Reshaping a nanobody against an actinomycete DUF4873 domain

A tryptophan stands in a loop of the target, a DUF4873 domain-containing protein from Actinomycetes, next to strands bearing arginines, histidines and a tyrosine. A nanobody modelled against this site was altered a few residues at a time, with each mutant built from and compared with the current lead. All structures and binding effects here were computed, and only experiments could confirm them.

Target sequence: MIDIPTELVPAPDYSGPAVLDVPGAEVPVRVTLSGHLDPIDGRFHWYGRITADPGAELPDPGRGQVTLILPDGSAAAGRLQERDPWGNLRIVGVGAPPFAPEIR

Starting nanobody: QVQLVESGGGLVQAGGSLRLSCAASGSTSGIEYMGWYRQAPGKERELVAAINSYDGSTYYADSVKGRFTISRDNAKNTVYLQMNSLKPEDTAVYYCAADVWRPLKKYWGQGTQVTVSS

Computed backbone of the complex, before any changes:
Amino acid sequence: MIDIPTELVPAPDYSGPAVLDVPGAEVPVRVTLSGHLDPIDGRFHWYGRITADPGAELPDPGRGQVTLILPDGSAAAGRLQERDPWGNLRIVGVGAPPFAPEIR
Amino acid sequence: QVQLVESGGGLVQAGGSLRLSCAASGSTSGIEYMGWYRQAPGKERELVAAINSYDGSTYYADSVKGRFTISRDNAKNTVYLQMNSLKPEDTAVYYCAADVWRPLKKYWGQGTQVTVSS
Repeated sequence: MIDIPTELVPAPDYSGPAVLDVPGAEVPVRVTLSGHLDPIDGRFHWYGRITADPGAELPDPGRGQVTLILPDGSAAAGRLQERDPWGNLRIVGVGAPPFAPEIR
Repeated sequence: QVQLVESGGGLVQAGGSLRLSCAASGSTSGIEYMGWYRQAPGKERELVAAINSYDGSTYYADSVKGRFTISRDNAKNTVYLQMNSLKPEDTAVYYCAADVWRPLKKYWGQGTQVTVSS
């Protein structure tokens, strides 16, 4: 296994467990989240990768909003997007993220 | 910004082989994975193979497993698709793609034609 040096890969703003709240289910997941202030619309845009634990299933992306809830109870609305080639989901949101964004 | 340049397409007889290359340039450190897609006339673009930039994990569509191999040369920021035992149904325009994590964005190359004659 080839490791990429850590200093060459930007750290996420949050990496760890979360709950993905979708219609009809609360799904325990692991997430990697980040974001930035978009200069075009002046709003914070956040995004992440959602990974299932081994043997678990992620819900299919729907048309509606979902909620991502972190262990401290912080939550934000987002939308699920296409799966990556390995079956992980992506989530995007606009507005206050569920994590504390890194400034600078 | 990431720029992707494909090469290696062409005309080949069934049973033959081709090797596609995709060179990435620009802000490449944010690329999470690179992959090859293909699009035959009148069909949707489909994922063929992908390689994760961080851990080297690979993915192959069922239709190409055992025949195609994706690999990466980290020193050249280049991804290769070795296509063996080619079939006429592999005929398509093959596109390189790079998925960048920060900000979340997908970049595409211009495409390279692969034509497999029987």

Residues are numbered sequentially along each chain, without an antibody numbering scheme. All changes were made to the nanobody, and target residues are identified as such.

1. The first mutant combined Y33W in CDR1 with N52I and Y59L in CDR2. Y33 had rested against target D84, P85 and W86, N52 against W86, and Y59 against P85 and W86. The trio was worth a look because it impaired predicted binding. No reliable bound arrangement emerged, so the contacts offered no explanation.

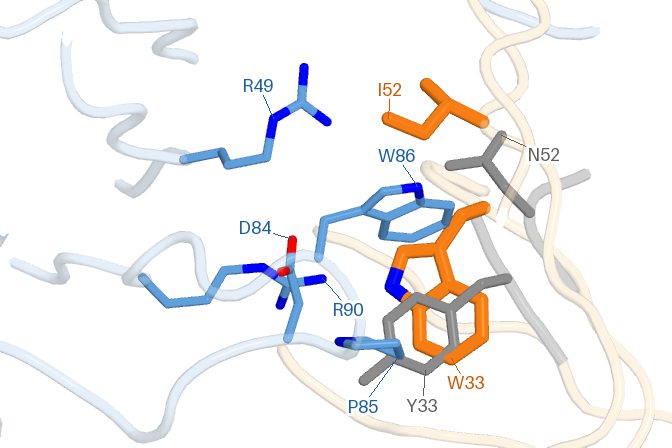
Y33W and N52I near target D84, P85 and W86, with old side chains gray, new ones orange and target residues blue. Here and below, any dashes link polar atoms that lie close in one sampled model; the text counts only contacts that most of the models share.

2. Y33W and N52I were tried without the third change, again replacing neighbors of target W86. Swapped into the current lead, the pair impaired modelled binding. The nanobody again could not be placed with confidence, so Y59L was not needed for the setback.

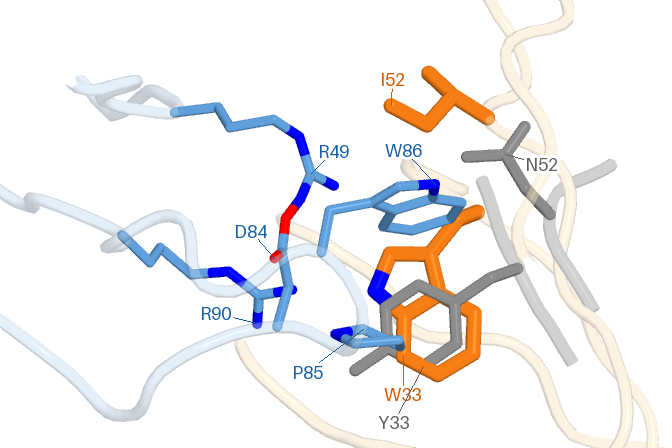
Y33W and N52I beside target R49, P85 and W86.

3. P103Y, L104F and K106E altered CDR3. P103 had no consistent partner, L104 leaned on target R90, and K106 formed a salt bridge with target E82. Per the model, the set probably impaired recognition. The binding geometry was uncertain, though reversing the charge at 106 would be expected to break its salt bridge.

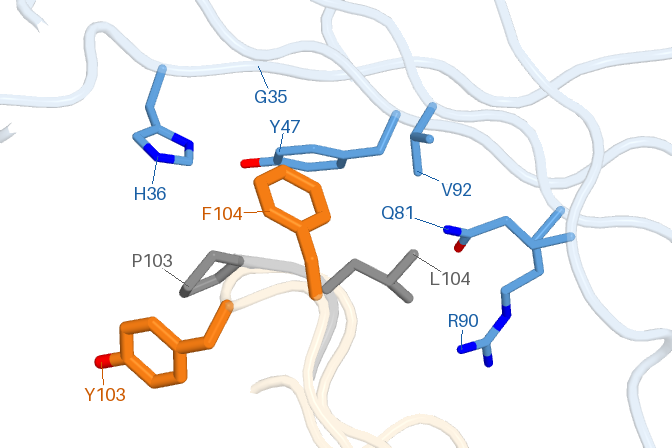
L104F and P103Y overlaid on the earlier pose, near target Y47, Q81 and R90.

4. This mutant joined E32D and Y33W in CDR1 with R102Y in CDR3. E32 formed salt bridges with target R49 and R90, Y33 covered the target's D84–W86 loop, and R102 only grazed target A11, S34 and Y47. When these were introduced, predicted binding improved, and the mutant became the current lead. In a shifted pose, D32 kept the salt bridges and W33 lay on target P85 and W86. Y102 nestled among target H36, H45 and Y47, hydrogen-bonding to H45, while K106 lost its salt bridge. A tyrosine plausibly suited that cluster of rings better than a flexible arginine, although its contribution was not isolated.

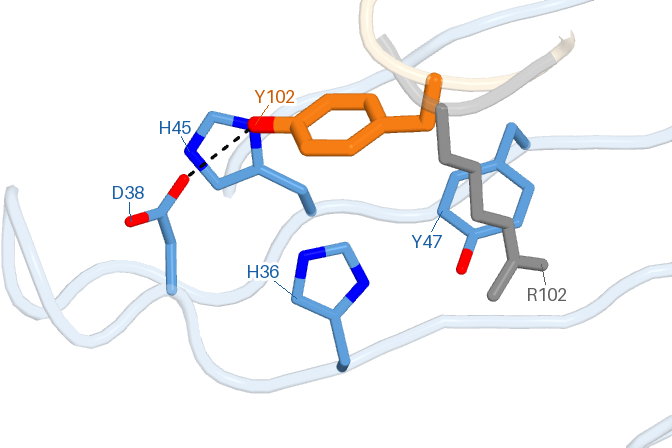
R102Y among target H36, D38, H45 and Y47, with the old binder overlaid on the new pose.

5. W33Y and N52D replaced a tryptophan touching target P85 and W86 and an asparagine touching W86. According to the prediction, they made the nanobody no better or worse at holding the target, and neither was kept. D52 gained a salt bridge to target R49, but the nanobody's W101 lost contact with target R49 and R90. Gains and losses may have cancelled.

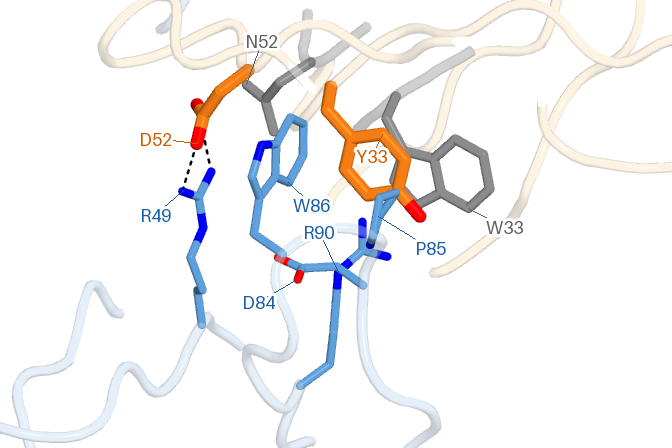
W33Y and N52D near target R49, P85 and W86.

6. D32S, V100L and L104G surrounded target R90. D32 paired with it and with target R49, V100 hydrogen-bonded to it through the backbone, and L104 touched it and target Q81. The set was instructive because it impaired computed binding. The pose moved, S32 had no lasting partner, and L100 merely brushed R90. G104 gained a backbone hydrogen bond to R90, probably too little to replace the salt bridges.

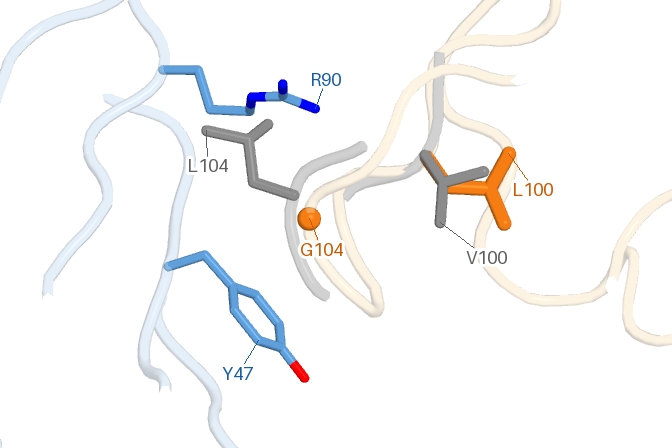
L104G and V100L near target Y47 and R90, with the old binder overlaid on the new pose.

7. N52I and Y59L returned, now with L104S. N52 had touched target W86, Y59 target P85 and W86, and L104 target Q81 and R90. Swapped in together, they greatly boosted predicted binding and gave a new current lead. I52 reached both target R49 and W86, L59 stayed on P85 and W86, and S104 hydrogen-bonded to R90. Aliphatic side chains probably fitted well around the target's tryptophan, while a small hydroxyl suited its arginine. The lead now held every change from the first mutant, showing how much their effect depended on the surrounding sequence.

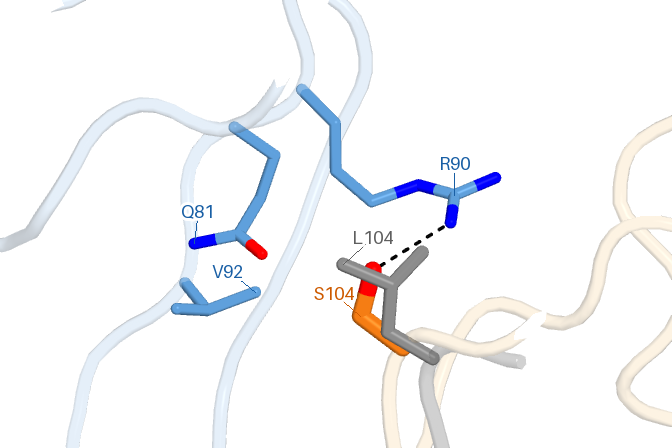
L104S beside target Q81, R90 and V92.

8. S53I and Y54S changed CDR2, where S53 skimmed target V9 and Y54 lay against target V9 and P12. Per the model, the pair probably enhanced recognition, and both were carried forward in the current lead. I53 only brushed V9, and S54 only brushed V9 and target R49, so the contacts did not explain the gain.

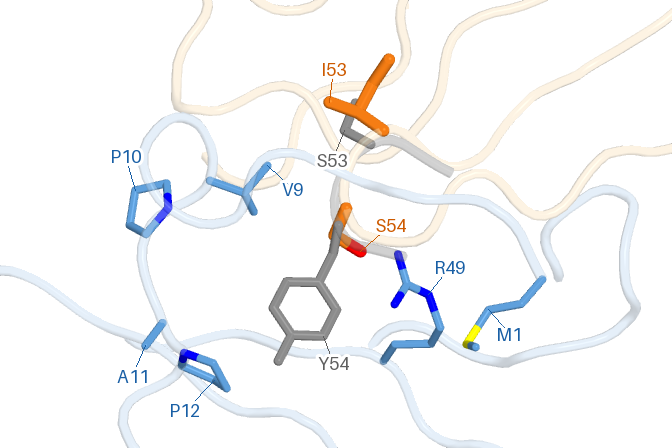
Y54S and S53I near target V9, P12 and R49.

9. W33Y, I52D and L59Y replaced residues gathered around target W86, with I52 also touching target R49. When they were introduced, predicted binding declined sharply. All still touched W86, and D52 formed a salt bridge with R49. However, W101 withdrew from target G48 and R49, and Y102 lost packing against target D38. The more polar set may have disturbed the seating of CDR3, and a new salt bridge again brought no net benefit.

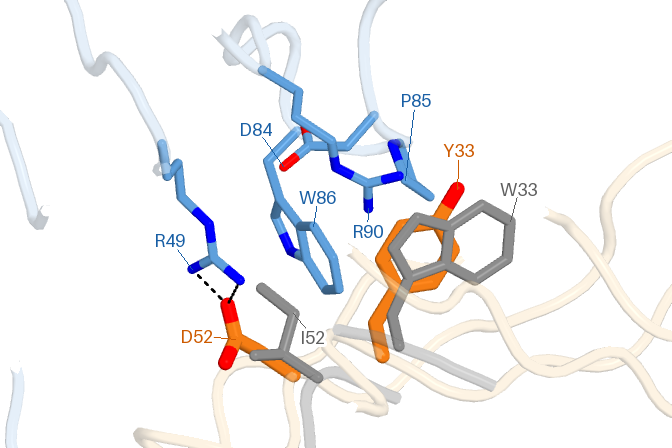
W33Y and I52D beside target R49, P85 and W86.

10. A50Y and G56V in CDR2 accompanied Y102T. A50 touched target W86, G56 had no regular contact, and Y102 lay among target H36, D38, H45 and Y47, hydrogen-bonding to D38 and H45. According to the prediction, the mutant was far worse at holding the target. No dependable complex was found. Crowding at 50 and loss of the ring at 102 were both plausible causes.

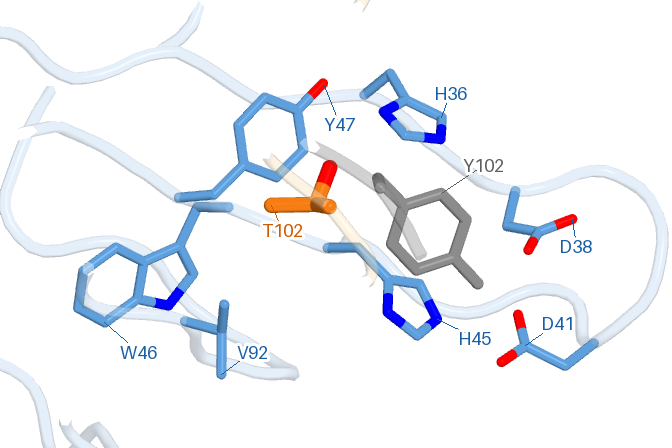
Y102T overlaid on the earlier pose, near target H36, D38, H45 and Y47.

11. I51W in CDR2 came with W101Q and Y102N. I51 scarcely met target W86, W101 spanned target Y47, G48, R49 and R90, and Y102 occupied its site by the target's histidines. The combination merited attention because it impaired modelled binding. W51 added little, and Q101 retained only target Y47 and R90. N102 touched Y47 and hydrogen-bonded to target H36, but lost D38 and H45. The amides probably covered too little of the surface the rings had occupied.

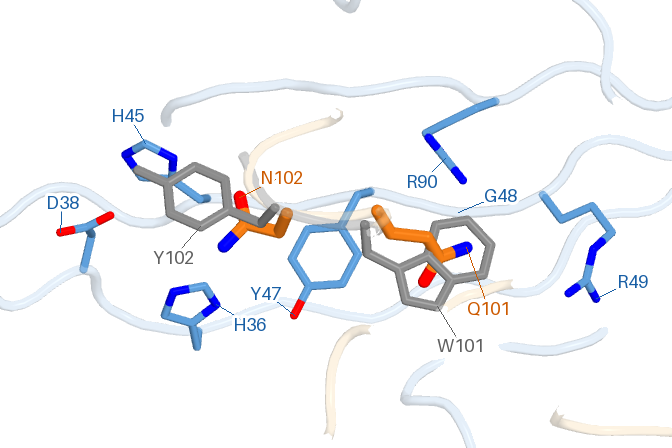
Y102N and W101Q near target H36, H45, Y47 and R90.

12. A50Y, I51K and W101Y replaced the alanine against target W86, the isoleucine at its fringe, and the tryptophan across target Y47–R49 and R90. Swapped into the current lead, they severely impaired predicted binding. The model found no convincing placement. This had also happened with the earlier A50Y mutant, suggesting limited room at 50 without proving it.

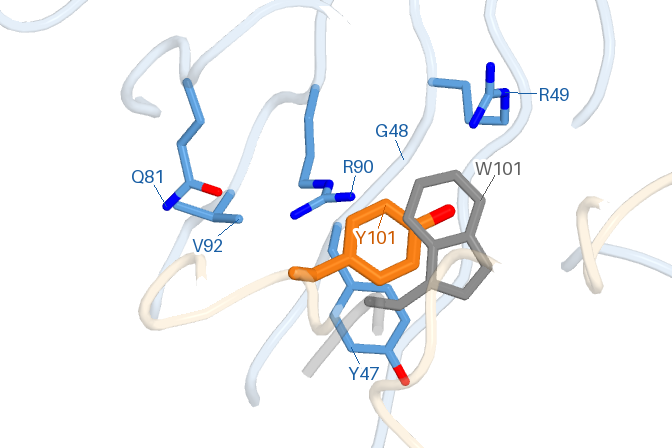
W101Y near target Y47, G48, R49 and R90.

13. L59Y and W101L exchanged the leucine on target P85 and W86 and the tryptophan across target Y47–R49 and R90. Per the model, they probably impaired recognition, and by a wide margin. Y59 kept the same partners, but L101 no longer reached target R49, and Y102 lost target D38. Hydrophobicity alone may not have replaced the broad ring at 101, although L59Y could also have contributed.

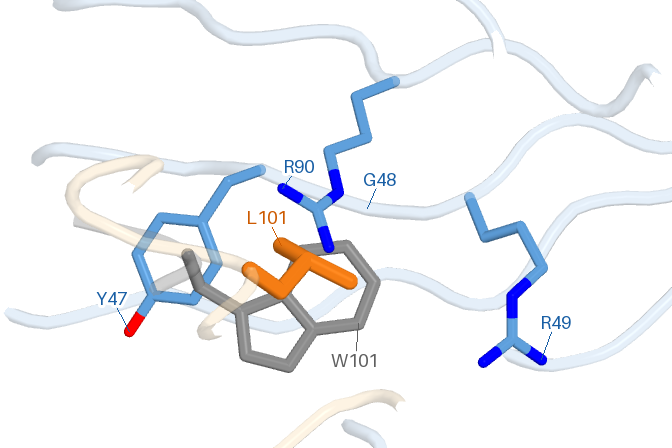
W101L beside target Y47, G48, R49 and R90.

14. W33I and L59K replaced residues lying on target P85 and W86, while K105W replaced a CDR3 lysine that just reached target R90. When these were introduced, computed binding declined steeply. I33 lost P85, K59 stayed against the loop, and W105 found no stable partner. The backbone hydrogen bond from T58 to target W86 vanished, as did the salt bridge from D99 to target R90. A smaller side chain and a charged one probably suited this nonpolar patch poorly.

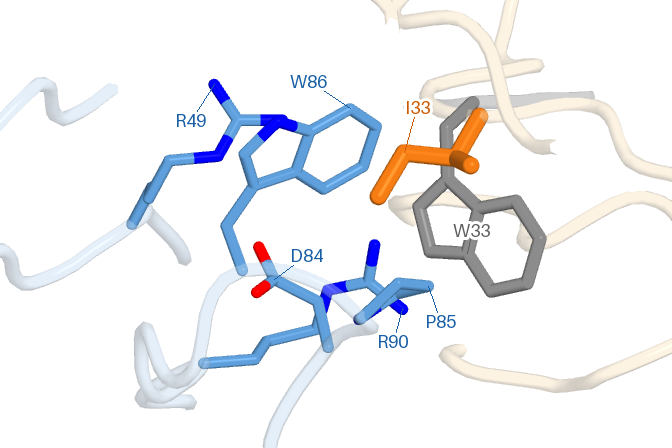
W33I beside target D84, P85 and W86.

15. W33L, L59I and S104T came next. W33 covered target D84–W86, L59 touched target P85 and W86, and S104 hydrogen-bonded to target R90. According to the prediction, they made the nanobody much worse at holding the target. The pose shifted, and L33 kept only P85, while I59 retained its partners. T104 touched target Q81, R90 and V92 without the hydrogen bond, and the T58 and D99 links broke again. As with isoleucine, leucine at 33 seemed a poor substitute for a flat ring.

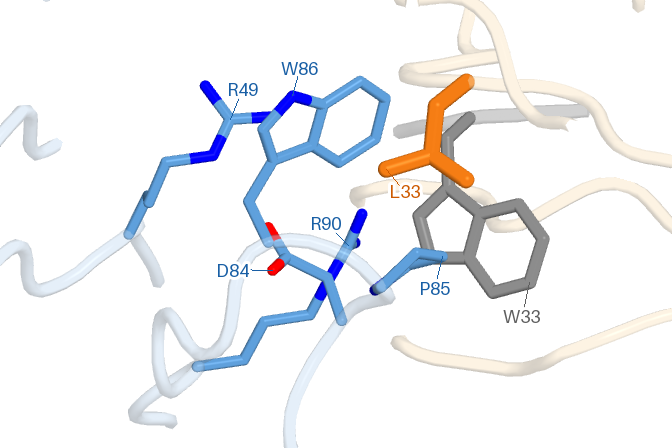
W33L beside target D84, P85 and W86.

16. A50E and T58A altered CDR2 residues that met target W86, A50 by packing and T58 through a backbone hydrogen bond. The pair deserved a look because it strongly impaired predicted binding. No trustworthy geometry emerged. Alanine can make the same backbone bond, so a larger, charged residue at 50 was the likelier culprit, though this was not tested alone.

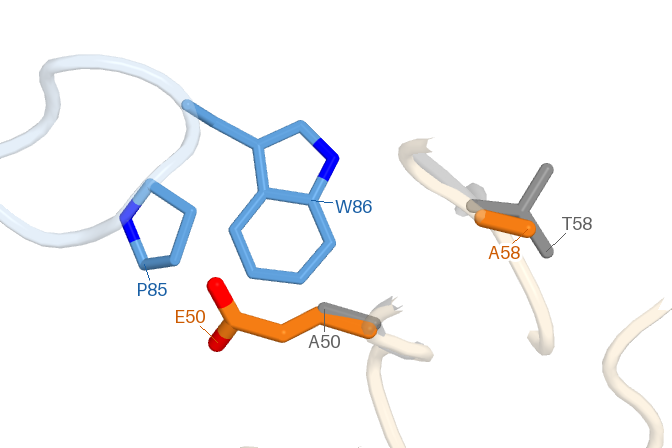
A50E and T58A overlaid on the earlier pose, near target P85 and W86.

17. I51V and D55T changed peripheral CDR2 residues: I51 grazed target W86, and D55 had no persistent contact. Swapped into the current lead, they did not appreciably alter modelled binding and were not kept. Both positions stayed peripheral. A new hydrogen bond from S57 to target W86 may have offset the loss of the one from T58.

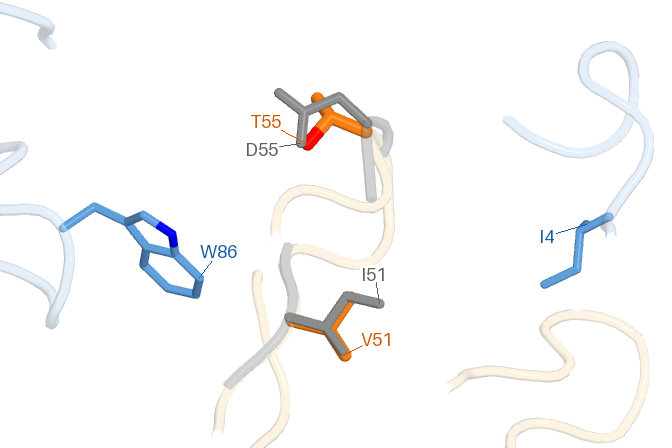
I51V and D55T with target I4 and W86.

18. I52V shortened the residue touching target R49 and W86, and D99Y replaced the CDR3 aspartate paired with target R90. Per the model, they probably impaired recognition severely. In an altered pose, V52 lost R49, Y99 rested on R90 without a salt bridge, and the backbone hydrogen bonds of T58 and V100 disappeared. K106 regained target E82, apparently poor compensation for the loosened hold on the arginines.

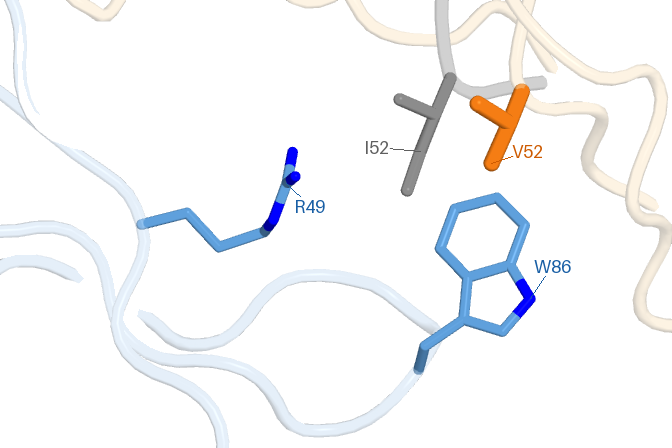
I52V beside target R49 and W86.

19. W33A, I53M and K105R replaced the tryptophan on target D84–W86 and residues lightly touching target V9 and R90, respectively. When they were introduced, predicted binding fell sharply. The complex could not be modelled reliably, but removing the ring at 33 seemed the likeliest cause, since the other positions had made so little contact.

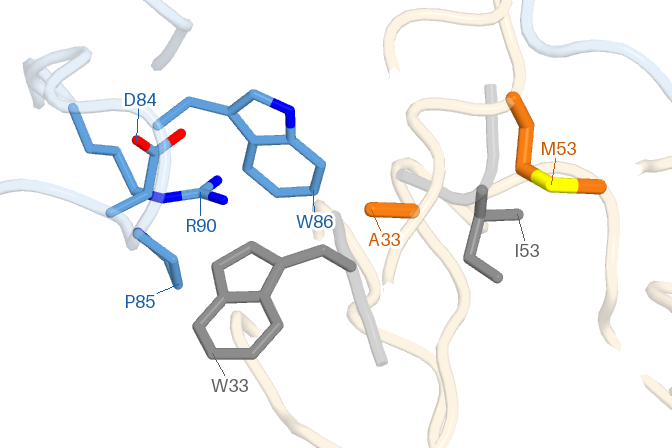
W33A and I53M with target D84, P85, W86 and R90.

The best design overall was mutant 8, carrying E32D, Y33W, N52I, S53I, Y54S, Y59L, R102Y and L104S. Its interface was modelled with confidence, and its predicted binding far exceeded that of the starting nanobody.

Final nanobody: QVQLVESGGGLVQAGGSLRLSCAASGSTSGIDWMGWYRQAPGKERELVAAIIISDGSTLYADSVKGRFTISRDNAKNTVYLQMNSLKPEDTAVYYCAADVWYPSKKYWGQGTQVTVSS

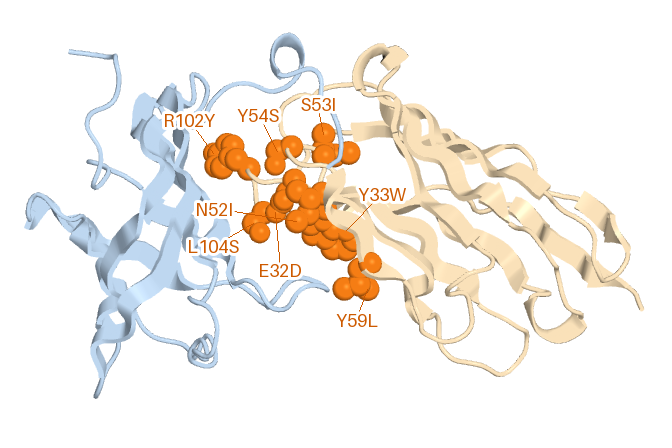
The final complex, with the target pale blue, the nanobody pale orange and side chains that differ from the start as orange spheres.

For this target, the predictions favored a nonpolar cradle around its P85 and W86: an aromatic residue at nanobody position 33, tryptophan in the best design, with isoleucine at 52, leucine at 59 and a small alanine at 50. At target R49 and R90, they favored an acidic residue at 32, with D99, the V100 backbone and S104 also engaging R90. Along the strands, they favored a broad W101 across target Y47–R49 and a hydrogen-bonding Y102 among target H36, D38, H45 and Y47.

Because changes came in groups, these preferences remained inferences. The predictions argued against removing the rings at 33, 101 or 102, giving up the acids at 32 or 99, putting bulk or charge at 50, and trading the hydrophobic fit around target W86 for an extra salt bridge.